# Shaping a nanobody against a bacterial HIRAN domain-containing protein

A surface that mixes acidic and hydrophobic side chains poses a chemical problem: covering the nonpolar groups is favorable, but stripping water from a neighboring carboxylate is costly unless it finds a new partner. The site considered here, on a bacterial HIRAN domain-containing protein, presented such a mixture, largely on β-strands. Every structure and binding outcome below was computed, not measured.

Target sequence: MGSTGSGNFSDYKRNIGNADQGGDSGQDRCSKAFNSSLEEVQTCQYFTNHGIVPPIGTEVHVNFIRPRLAVTDSNGFCIGYLPTSFNYLKACMDDNFNYEGIVSSSSNNPLPFVSVDIVHI

Starting nanobody: EVQVVESGGGLVQPGGSLRLSCAASGFSFTLVKVNLGWYRQAPGNQHERVAIIKYDGSPKYPDSVKGRFTISRDNAKNTGYLQMNSLKSEDTAVYYCAAYVFERSIKEYWGQGTQVTVSS

Folding the sequences together gives this model.
Amino acid sequence: MGSTGSGNFSDYKRNIGNADQGGDSGQDRCSKAFNSSLEEVQTCQYFTNHGIVPPIGTEVHVNFIRPRLAVTDSNGFCIGYLPTSFNYLKACMDDNFNYEGIVSSSSNNPLPFVSVDIVHI
Amino acid sequence: EVQVVESGGGLVQPGGSLRLSCAASGFSFTLVKVNLGWYRQAPGNQHERVAIIKYDGSPKYPDSVKGRFTISRDNAKNTGYLQMNSLKSEDTAVYYCAAYVFERSIKEYWGQGTQVTVSS
């Protein structure tokens, strides 16, 4: 099955384009949209300054703050860090990809939690 | 059903021009934020990004096509475009359009591709 990734980010298995499978073929990892929860939310600048997590829909940007990939709000305040499984994005960013997105879910209880949807630009 | 469909590919001589179209259905460029991208793949190679245009109209290109290719969009027609000028043999590839649609989550949709062949 030329799974086109998750149901959220791929067209249907339906229309897999190589022989009969459009949509998903040949996609580069730097161009793949993704969702991730963030690490260290409770200790990052956003939460320590506001006392709450950002609301759903908040615009976010990915920045490299050595040695981690940080996700920040539009003002540059760190909301949290991407897991190290996304460290490949540093090479993508060096190749002139930039990453932005939105907070897809967040909650303050029982512990601060944020997840984001990210797309390249 | 959401679809993205490319058209406009074909055979062209070096130095020639082609204009690719990317027609979207199942959502509206005027009602939701959409980023559009053009990508290409030649046999044996990985995908290469050749252009992206944000929902605010800001374009971006890699050095390999900068100055030769122009991405644009017509939100009223739900269509994106890639104008390709000064084509070279190394531009030969299948070209794909992708739409990144911002709703409650970001969804991506890819077309089936259109062949561009630059040959004398």
């Amino acid at each position: 099955m030329g799974s086109t990734g998750s149901g959220n980010f791929s067209d249907y298995k339906r229309n897999i384009g190589n022989a009969d499978q459009g949509g998903d073929s040949g996609q580069d990892r730097c161009s793949k949209a993704f969702n991730s929860s963030l690490e260290e939310v409770q200790t990052c600048q956003y939460f320590t300054n506001h006392g709450i997590v950002p609301p759903i829909g908040t615009e976010v940007h990915v920045n490299f703050i050595r040695p981690r990939l940080a996700v920040t709000d539009s003002n540059g305040f760190c909301i949290g860090y991407l897991p190290t499984s996304f460290n490949y994005l540093k090479a993508c960013m060096d190749d002139n990809f930039n990453y932005e997105g939105i907070v897809s879910s967040s909650s303050n209880n029982p512990l601060p939690f944020v997840s984001v949807d990210i797309v390249h630009i | 059903e959401v679809q993205v469909v490319e058209s406009g590919g074909g055979l062209v001589q070096p130095g020639g021009s082609l204009r690719l179209s990317c027609a979207a259905s199942g959502f509206s460029f005027t009602l939701v934020k959409v980023n559009l991208g053009w990508y290409r793949q030649a046999p044996g190679n990985q995908h290469e990004r050749v252009a992206i245009i944000k929902y605010d109209g800001s374009p971006k290109y890699p050095d390999s096509v900068k100055g030769r290719f122009t991405i644009s969009r017509d939100n009223a027609k739900n269509t994106g475009y890639l104008q390709m000028n000064s084509l070279k043999s190394e531009d030969t590839a299948v070209y794909y359009c992708a739409a990144y649609v911002f709703e409650r989550s970001i969804k991506e949709y890819w077309g089936q591709g259109t062949q561009v062949t630059v040959s004398s």

Residues are numbered sequentially along each chain, not by an antibody scheme. Each variant carried mutations in the binder and was compared with the parent sequence, the best design up to that point.

At the start, binder framework residues Tyr39 and Arg49 lay against target His120, as did Ile52 of CDR2. From CDR3, Tyr100, Phe102 and Ile106 gathered around target Val119.

## 1. Ser105Thr

As for Ser105Thr, the binder was predicted to bind about as well as before. Ser105, in CDR3, only grazed target Asp117, so it had little contact to lose. Threonine keeps the hydroxyl and adds a methyl group, but this variant could not be placed reliably on the target. The parent sequence was retained.

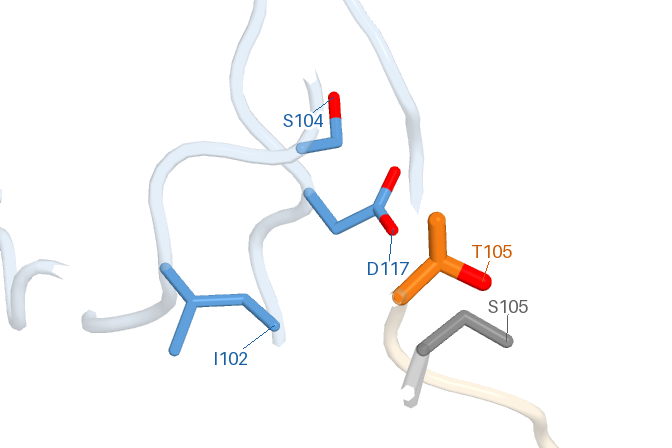
Ser105Thr, with the old side chain in gray, the new one in orange, and target Ile102, Ser104 and Asp117 in blue. In every panel, a dashed line is a polar contact in that particular model; the text follows the consensus of the predictions, so the two can differ.

## 2. Glu108Arg

With Glu108Arg present, the binder's hold on the target was expected to loosen. Glu108, in CDR3, had formed a hydrogen bond to the backbone of target Ala33. A carboxylate accepts hydrogen bonds whereas arginine's side chain donates them, so that link was probably lost, although no dependable model showed it.

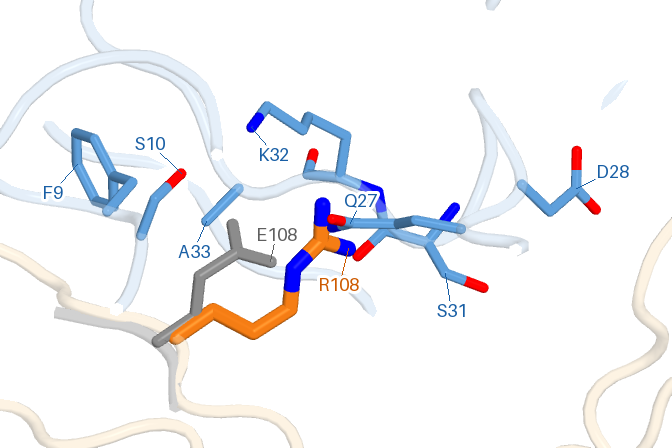
Glu108Arg, overlaid on the parent's pose, near target Gln27, Asp28, Ser31, Lys32 and Ala33.

## 3. Lys54Arg

The mutation modeled here was Lys54Arg, and it appeared to enhance binding greatly. Lys54, in CDR2, had formed a salt bridge with target Glu100 and rested against target Ile121. Arginine kept both interactions, packed against Glu100 and added a salt bridge to target Glu59. Its longer reach and broad guanidinium group probably helped by engaging both carboxylates at once. The binder shifted, and its Tyr100 left target Ala33. This variant became the parent sequence.

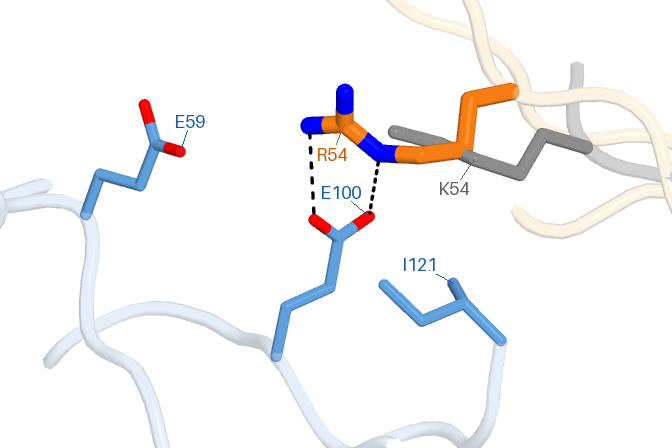
Lys54Arg with target Glu59, Glu100 and Ile121.

## 4. Ser105Glu/Glu108Ser

As for Ser105Glu/Glu108Ser, predicted binding ended up far worse. In the parent, binder Ser105 brushed target Ile102 and Asp117, while binder Glu108 shared a backbone-to-backbone hydrogen bond with target Gly7. The variant had no trustworthy placement. A new carboxylate near Asp117 may have been repelled, but the effects of the two mutations could not be separated.

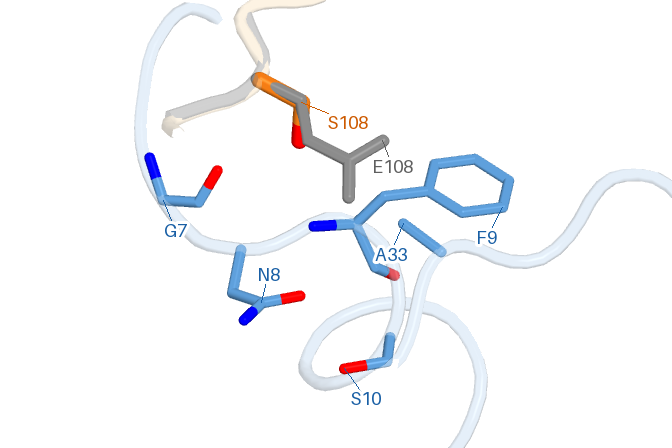
Glu108Ser, overlaid on the parent's pose, near target Gly7, Asn8, Phe9, Ser10 and Ala33.

## 5. Ser105Thr

With Ser105Thr added to the Arg54 parent, the modeled hold loosened sharply. Threonine made only glancing contact with target Ile102 and Asp117, as serine had, and also grazed target Ser104. These contacts did not explain so large a loss. The same mutation had been roughly neutral in the starting design, so tolerance in one background did not carry over to another.

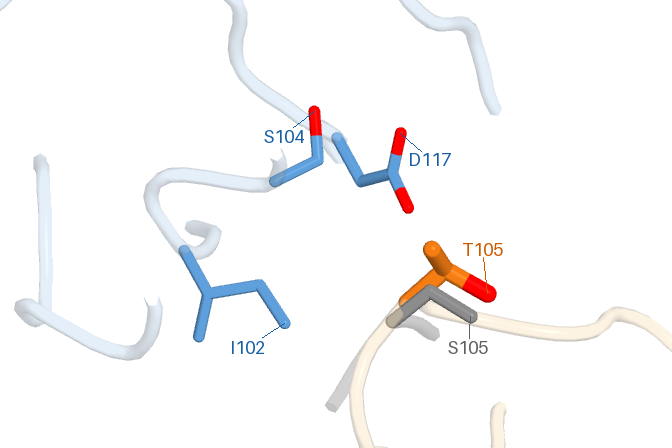
Ser105Thr beside target Ile102, Ser104 and Asp117.

## 6. Lys33Leu

Modeled in this case was Lys33Leu, which appeared to impair binding severely. Lys33, in CDR1, had scarcely reached target Glu59, and the leucine variant could not be positioned with confidence. Opposite charges attract without close contact, so removing a positive charge near this acidic patch may have cost more than the light touch suggested.

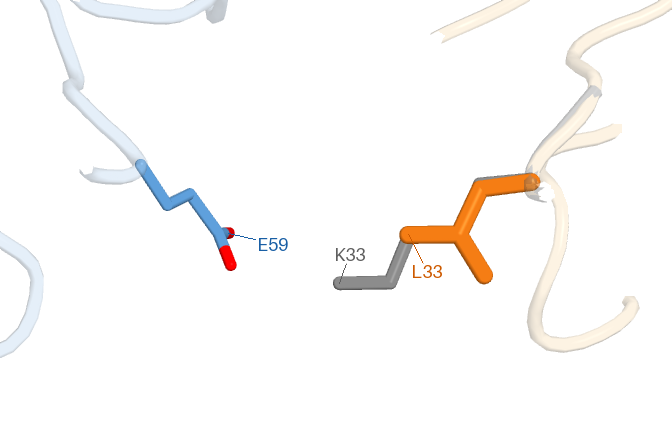
Lys33Leu, overlaid on the parent's pose, near target Glu59.

## 7. Glu103Gly/Ile106Val

As for Glu103Gly/Ile106Val, the binder was predicted to bind better. In CDR3, Glu103 had only skimmed target Ile102, whereas Gly103 made a backbone hydrogen bond to target Asp117. Ile106 had lain against target Gly101, Ile102, Asp117 and Val119. The smaller Val106 sat against target Ala33, Phe34 and Asp117, keeping its backbone hydrogen bond to Asp117.

The binder shifted as well. Its Phe102 settled onto target Asp117 and Val119, and its Tyr100 regained target Ala33. In exchange, binder Asn35 lost a hydrogen bond to target Glu100, and binder Lys60 left target Asn96. Glycine's flexibility, the removal of a negative charge and valine's smaller size may each have helped the loop settle, but neither mutation was tested alone. Both were carried forward with Arg54.

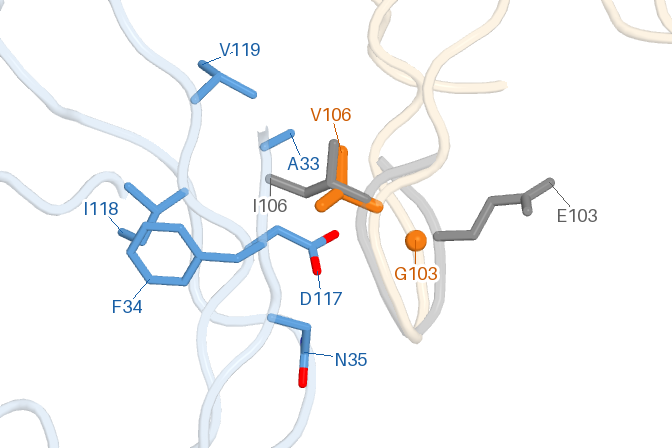
Glu103Gly/Ile106Val, with the old binder overlaid on the new pose, near target Ala33, Phe34, Asn35, Asp117 and Val119.

## 8. Lys33Leu/Gly103Lys

When Lys33Leu/Gly103Lys was present, the predicted hold became far weaker. Binder Lys33 had by now formed a hydrogen bond to the backbone of target Gly57, and the backbone of binder Gly103 bonded to target Asp117. Leucine's side chain cannot form hydrogen bonds, and lysine allows fewer backbone shapes than glycine. Either change could have been responsible, and no reliable structure emerged to distinguish them.

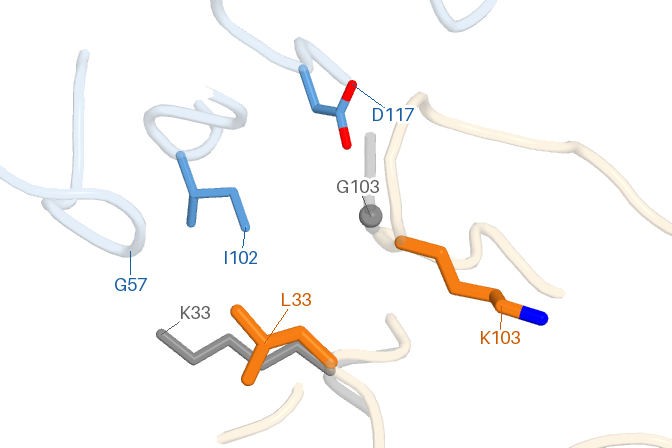
Lys33Leu/Gly103Lys, overlaid on the parent's pose, near target Gly57, Ile102 and Asp117.

## 9. Tyr55Lys

Here Tyr55Lys was modeled, and it appeared to weaken binding greatly. Tyr55, in CDR2, had hydrogen-bonded to target Glu59 and leaned on both that residue and target Ile102. Lysine found no lasting contact, despite the acidic surface nearby.

As the binder moved, its Asn35, Gln46 and Lys60 gained hydrogen bonds, but its Arg54 lost the salt bridge to target Glu59 and its Tyr100 left target Ala33. A complementary charge was apparently no substitute for the packing of a ring.

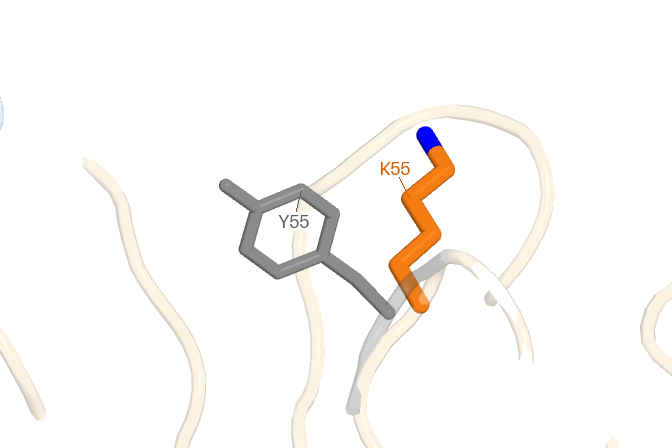
Tyr55Lys, with the old binder overlaid on the new pose and no target residue near enough to draw.

## 10. Arg54Lys

As for Arg54Lys, the binder ended up with better predicted binding. The restored lysine formed salt bridges with both target Glu59 and Glu100, whereas in the starting design it had bridged only to Glu100. Arginine's packing against target Glu100 and Ile121 disappeared, the pose shifted, and binder Arg49 lost its hydrogen bond to the backbone of target Ile121.

The altered CDR3 had plausibly positioned the binder so that lysine could reach both carboxylates, removing arginine's advantage. Why lysine then did better was not evident from the contacts. This variant became the parent sequence, retaining Gly103 and Val106.

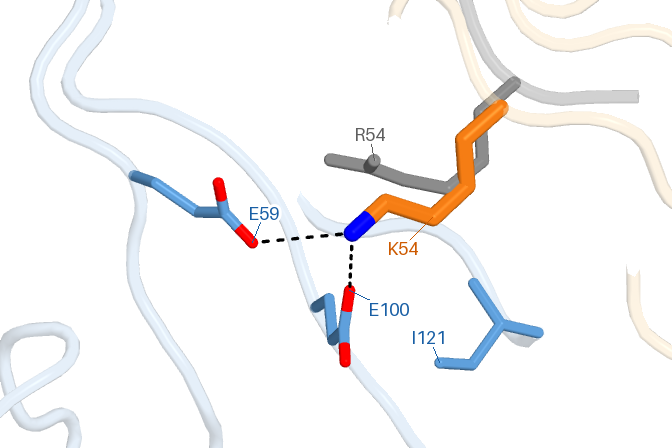
Arg54Lys with target Glu59, Glu100 and Ile121.

## 11. Phe102Tyr

With Phe102Tyr in place, the binder's grip was computed to loosen greatly. Phe102, in CDR3, had covered target Gly101, Ile102, Asp117 and Val119, of which tyrosine kept only Gly101. The binder shifted, and its Glu108 no longer packed against target Ala33. Tyrosine differs by a single hydroxyl, which suggested that this largely nonpolar patch lacked either the room or a hydrogen-bonding partner for it.

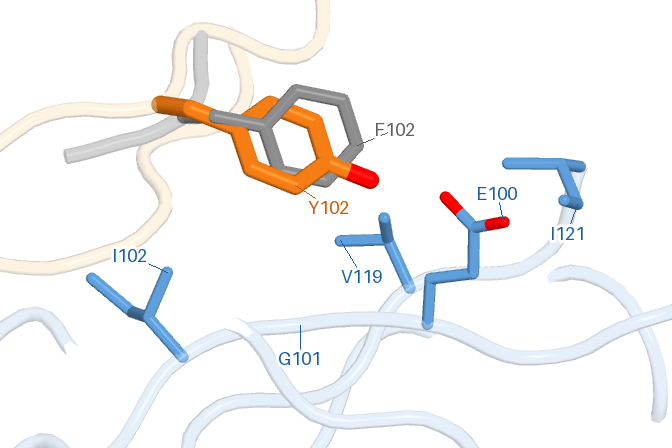
Phe102Tyr, with the old binder overlaid on the new pose, near target Glu100, Gly101, Ile102, Val119 and Ile121.

## 12. Tyr55Arg

The modeled mutation was Tyr55Arg, and it appeared to impair binding heavily. In this parent, binder Tyr55 rested on target Ile102 without its earlier hydrogen bond. The variant's placement was uncertain, but a charged, well-hydrated guanidinium group was probably a poor replacement for a ring against an isoleucine.

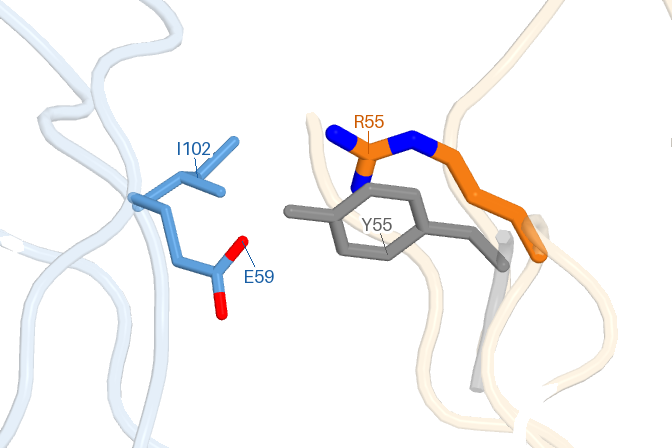
Tyr55Arg, overlaid on the parent's pose, near target Glu59 and Ile102.

## 13. Gly103Tyr

As for Gly103Tyr, computed binding came out far worse. The backbone hydrogen bond from Gly103 to target Asp117 vanished, and tyrosine made no consistent contact in return. In the shifted pose, binder Phe102 left target Gly101, and binder Arg104 and Ser105 both lost contact with target Asn35. This spread of losses suggested that the loop needed glycine's small size or backbone freedom to lie against the target.

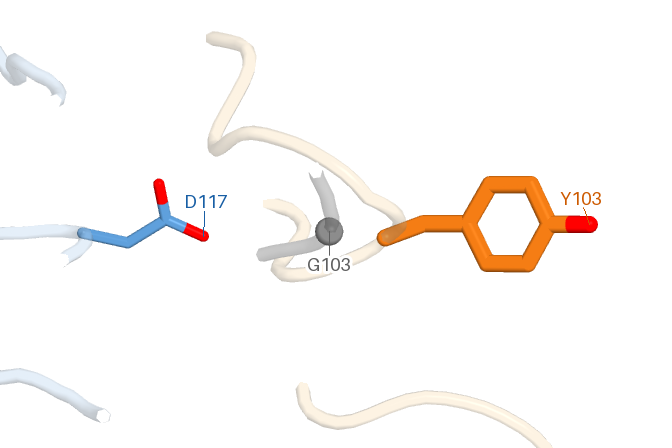
Gly103Tyr beside target Asp117.

## 14. Phe102Lys

Once Phe102Lys was present, the hold was expected to be much looser. The binder lost the ring that had spanned target Gly101, Ile102, Asp117 and Val119, and no convincing bound arrangement was found. Lysine might in principle have paired with Asp117, but losing the nonpolar packing and placing a charge among hydrophobic side chains probably outweighed any attraction.

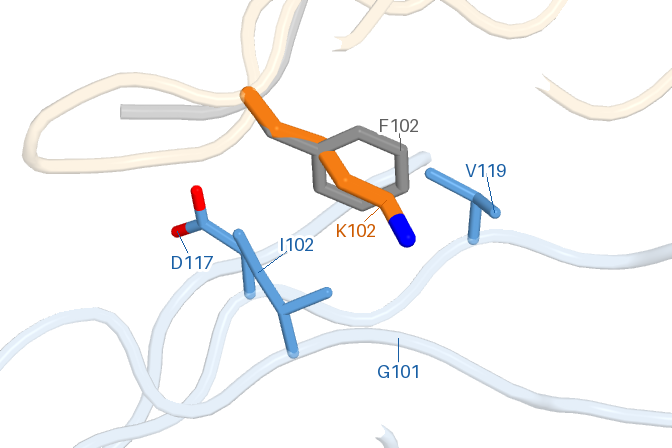
Phe102Lys, overlaid on the parent's pose, near target Gly101, Ile102, Asp117 and Val119.

## 15. Tyr55Leu

What was modeled here was Tyr55Leu, and it appeared to reduce binding greatly. Leucine gave up tyrosine's contact with target Ile102 and lay instead against target Glu59, Glu100 and Gly101, with a backbone hydrogen bond to Glu100. The binder moved, and its Asn35 also bonded to Glu100. However, its Lys33 lost the bond to target Gly57 and its Lys54 lost the salt bridge to target Glu59. Hydrophobicity alone seemed insufficient, perhaps because the ring's shape helped keep the nearby lysines aligned with their partners.

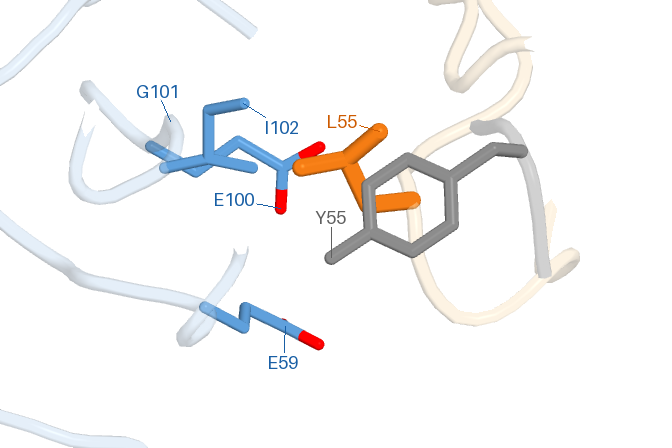
Tyr55Leu, with the old binder overlaid on the new pose, near target Glu59, Glu100, Gly101 and Ile102.

## What this target wants from a binder

The best design was variant 10, predicted to bind far better than the starting nanobody. Because position 54 had returned to lysine, it differed from the start only by Glu103Gly/Ile106Val.

Final sequence: EVQVVESGGGLVQPGGSLRLSCAASGFSFTLVKVNLGWYRQAPGNQHERVAIIKYDGSPKYPDSVKGRFTISRDNAKNTGYLQMNSLKSEDTAVYYCAAYVFGRSVKEYWGQGTQVTVSS

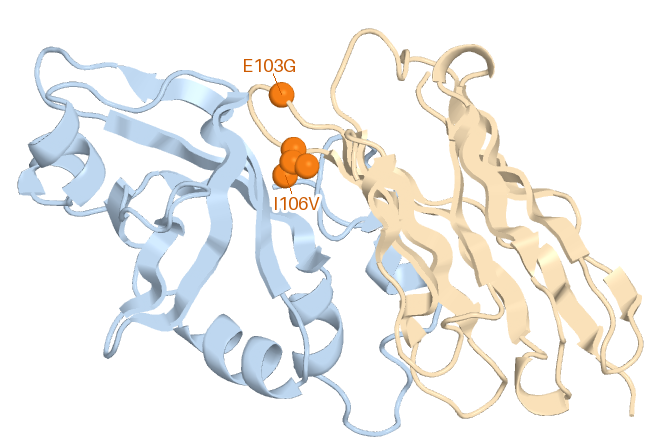
The whole final complex, with the target in pale blue, the binder in pale orange and the side chains that differ from the start as orange spheres.

The predictions favored aromatic rings over the target's hydrophobic strand residues: binder Phe102 on target Ile102 and Val119, and binder Tyr55 on target Ile102. They also favored a positive side chain at binder position 54 that reached both target Glu59 and Glu100, with the choice of lysine or arginine depending on CDR3. Target Asp117 was best met by backbone hydrogen bonds, from a loop carrying glycine at 103 together with valine at 106.

Binder Lys33 and Glu108 supplied hydrogen bonds to the target backbone and appeared worth keeping. Binder Tyr39, Arg49 and Ile52 surrounded target His120, and binder Tyr100 covered target Ala33 and Val119, though none of these four was varied.

The predictions disfavored a hydroxyl or a positive charge at binder position 102, basic residues or leucine at 55, bulk at 103, leucine at 33 and charge reversal at 108. They also favored keeping serine at 105, where even threonine was costly in one background.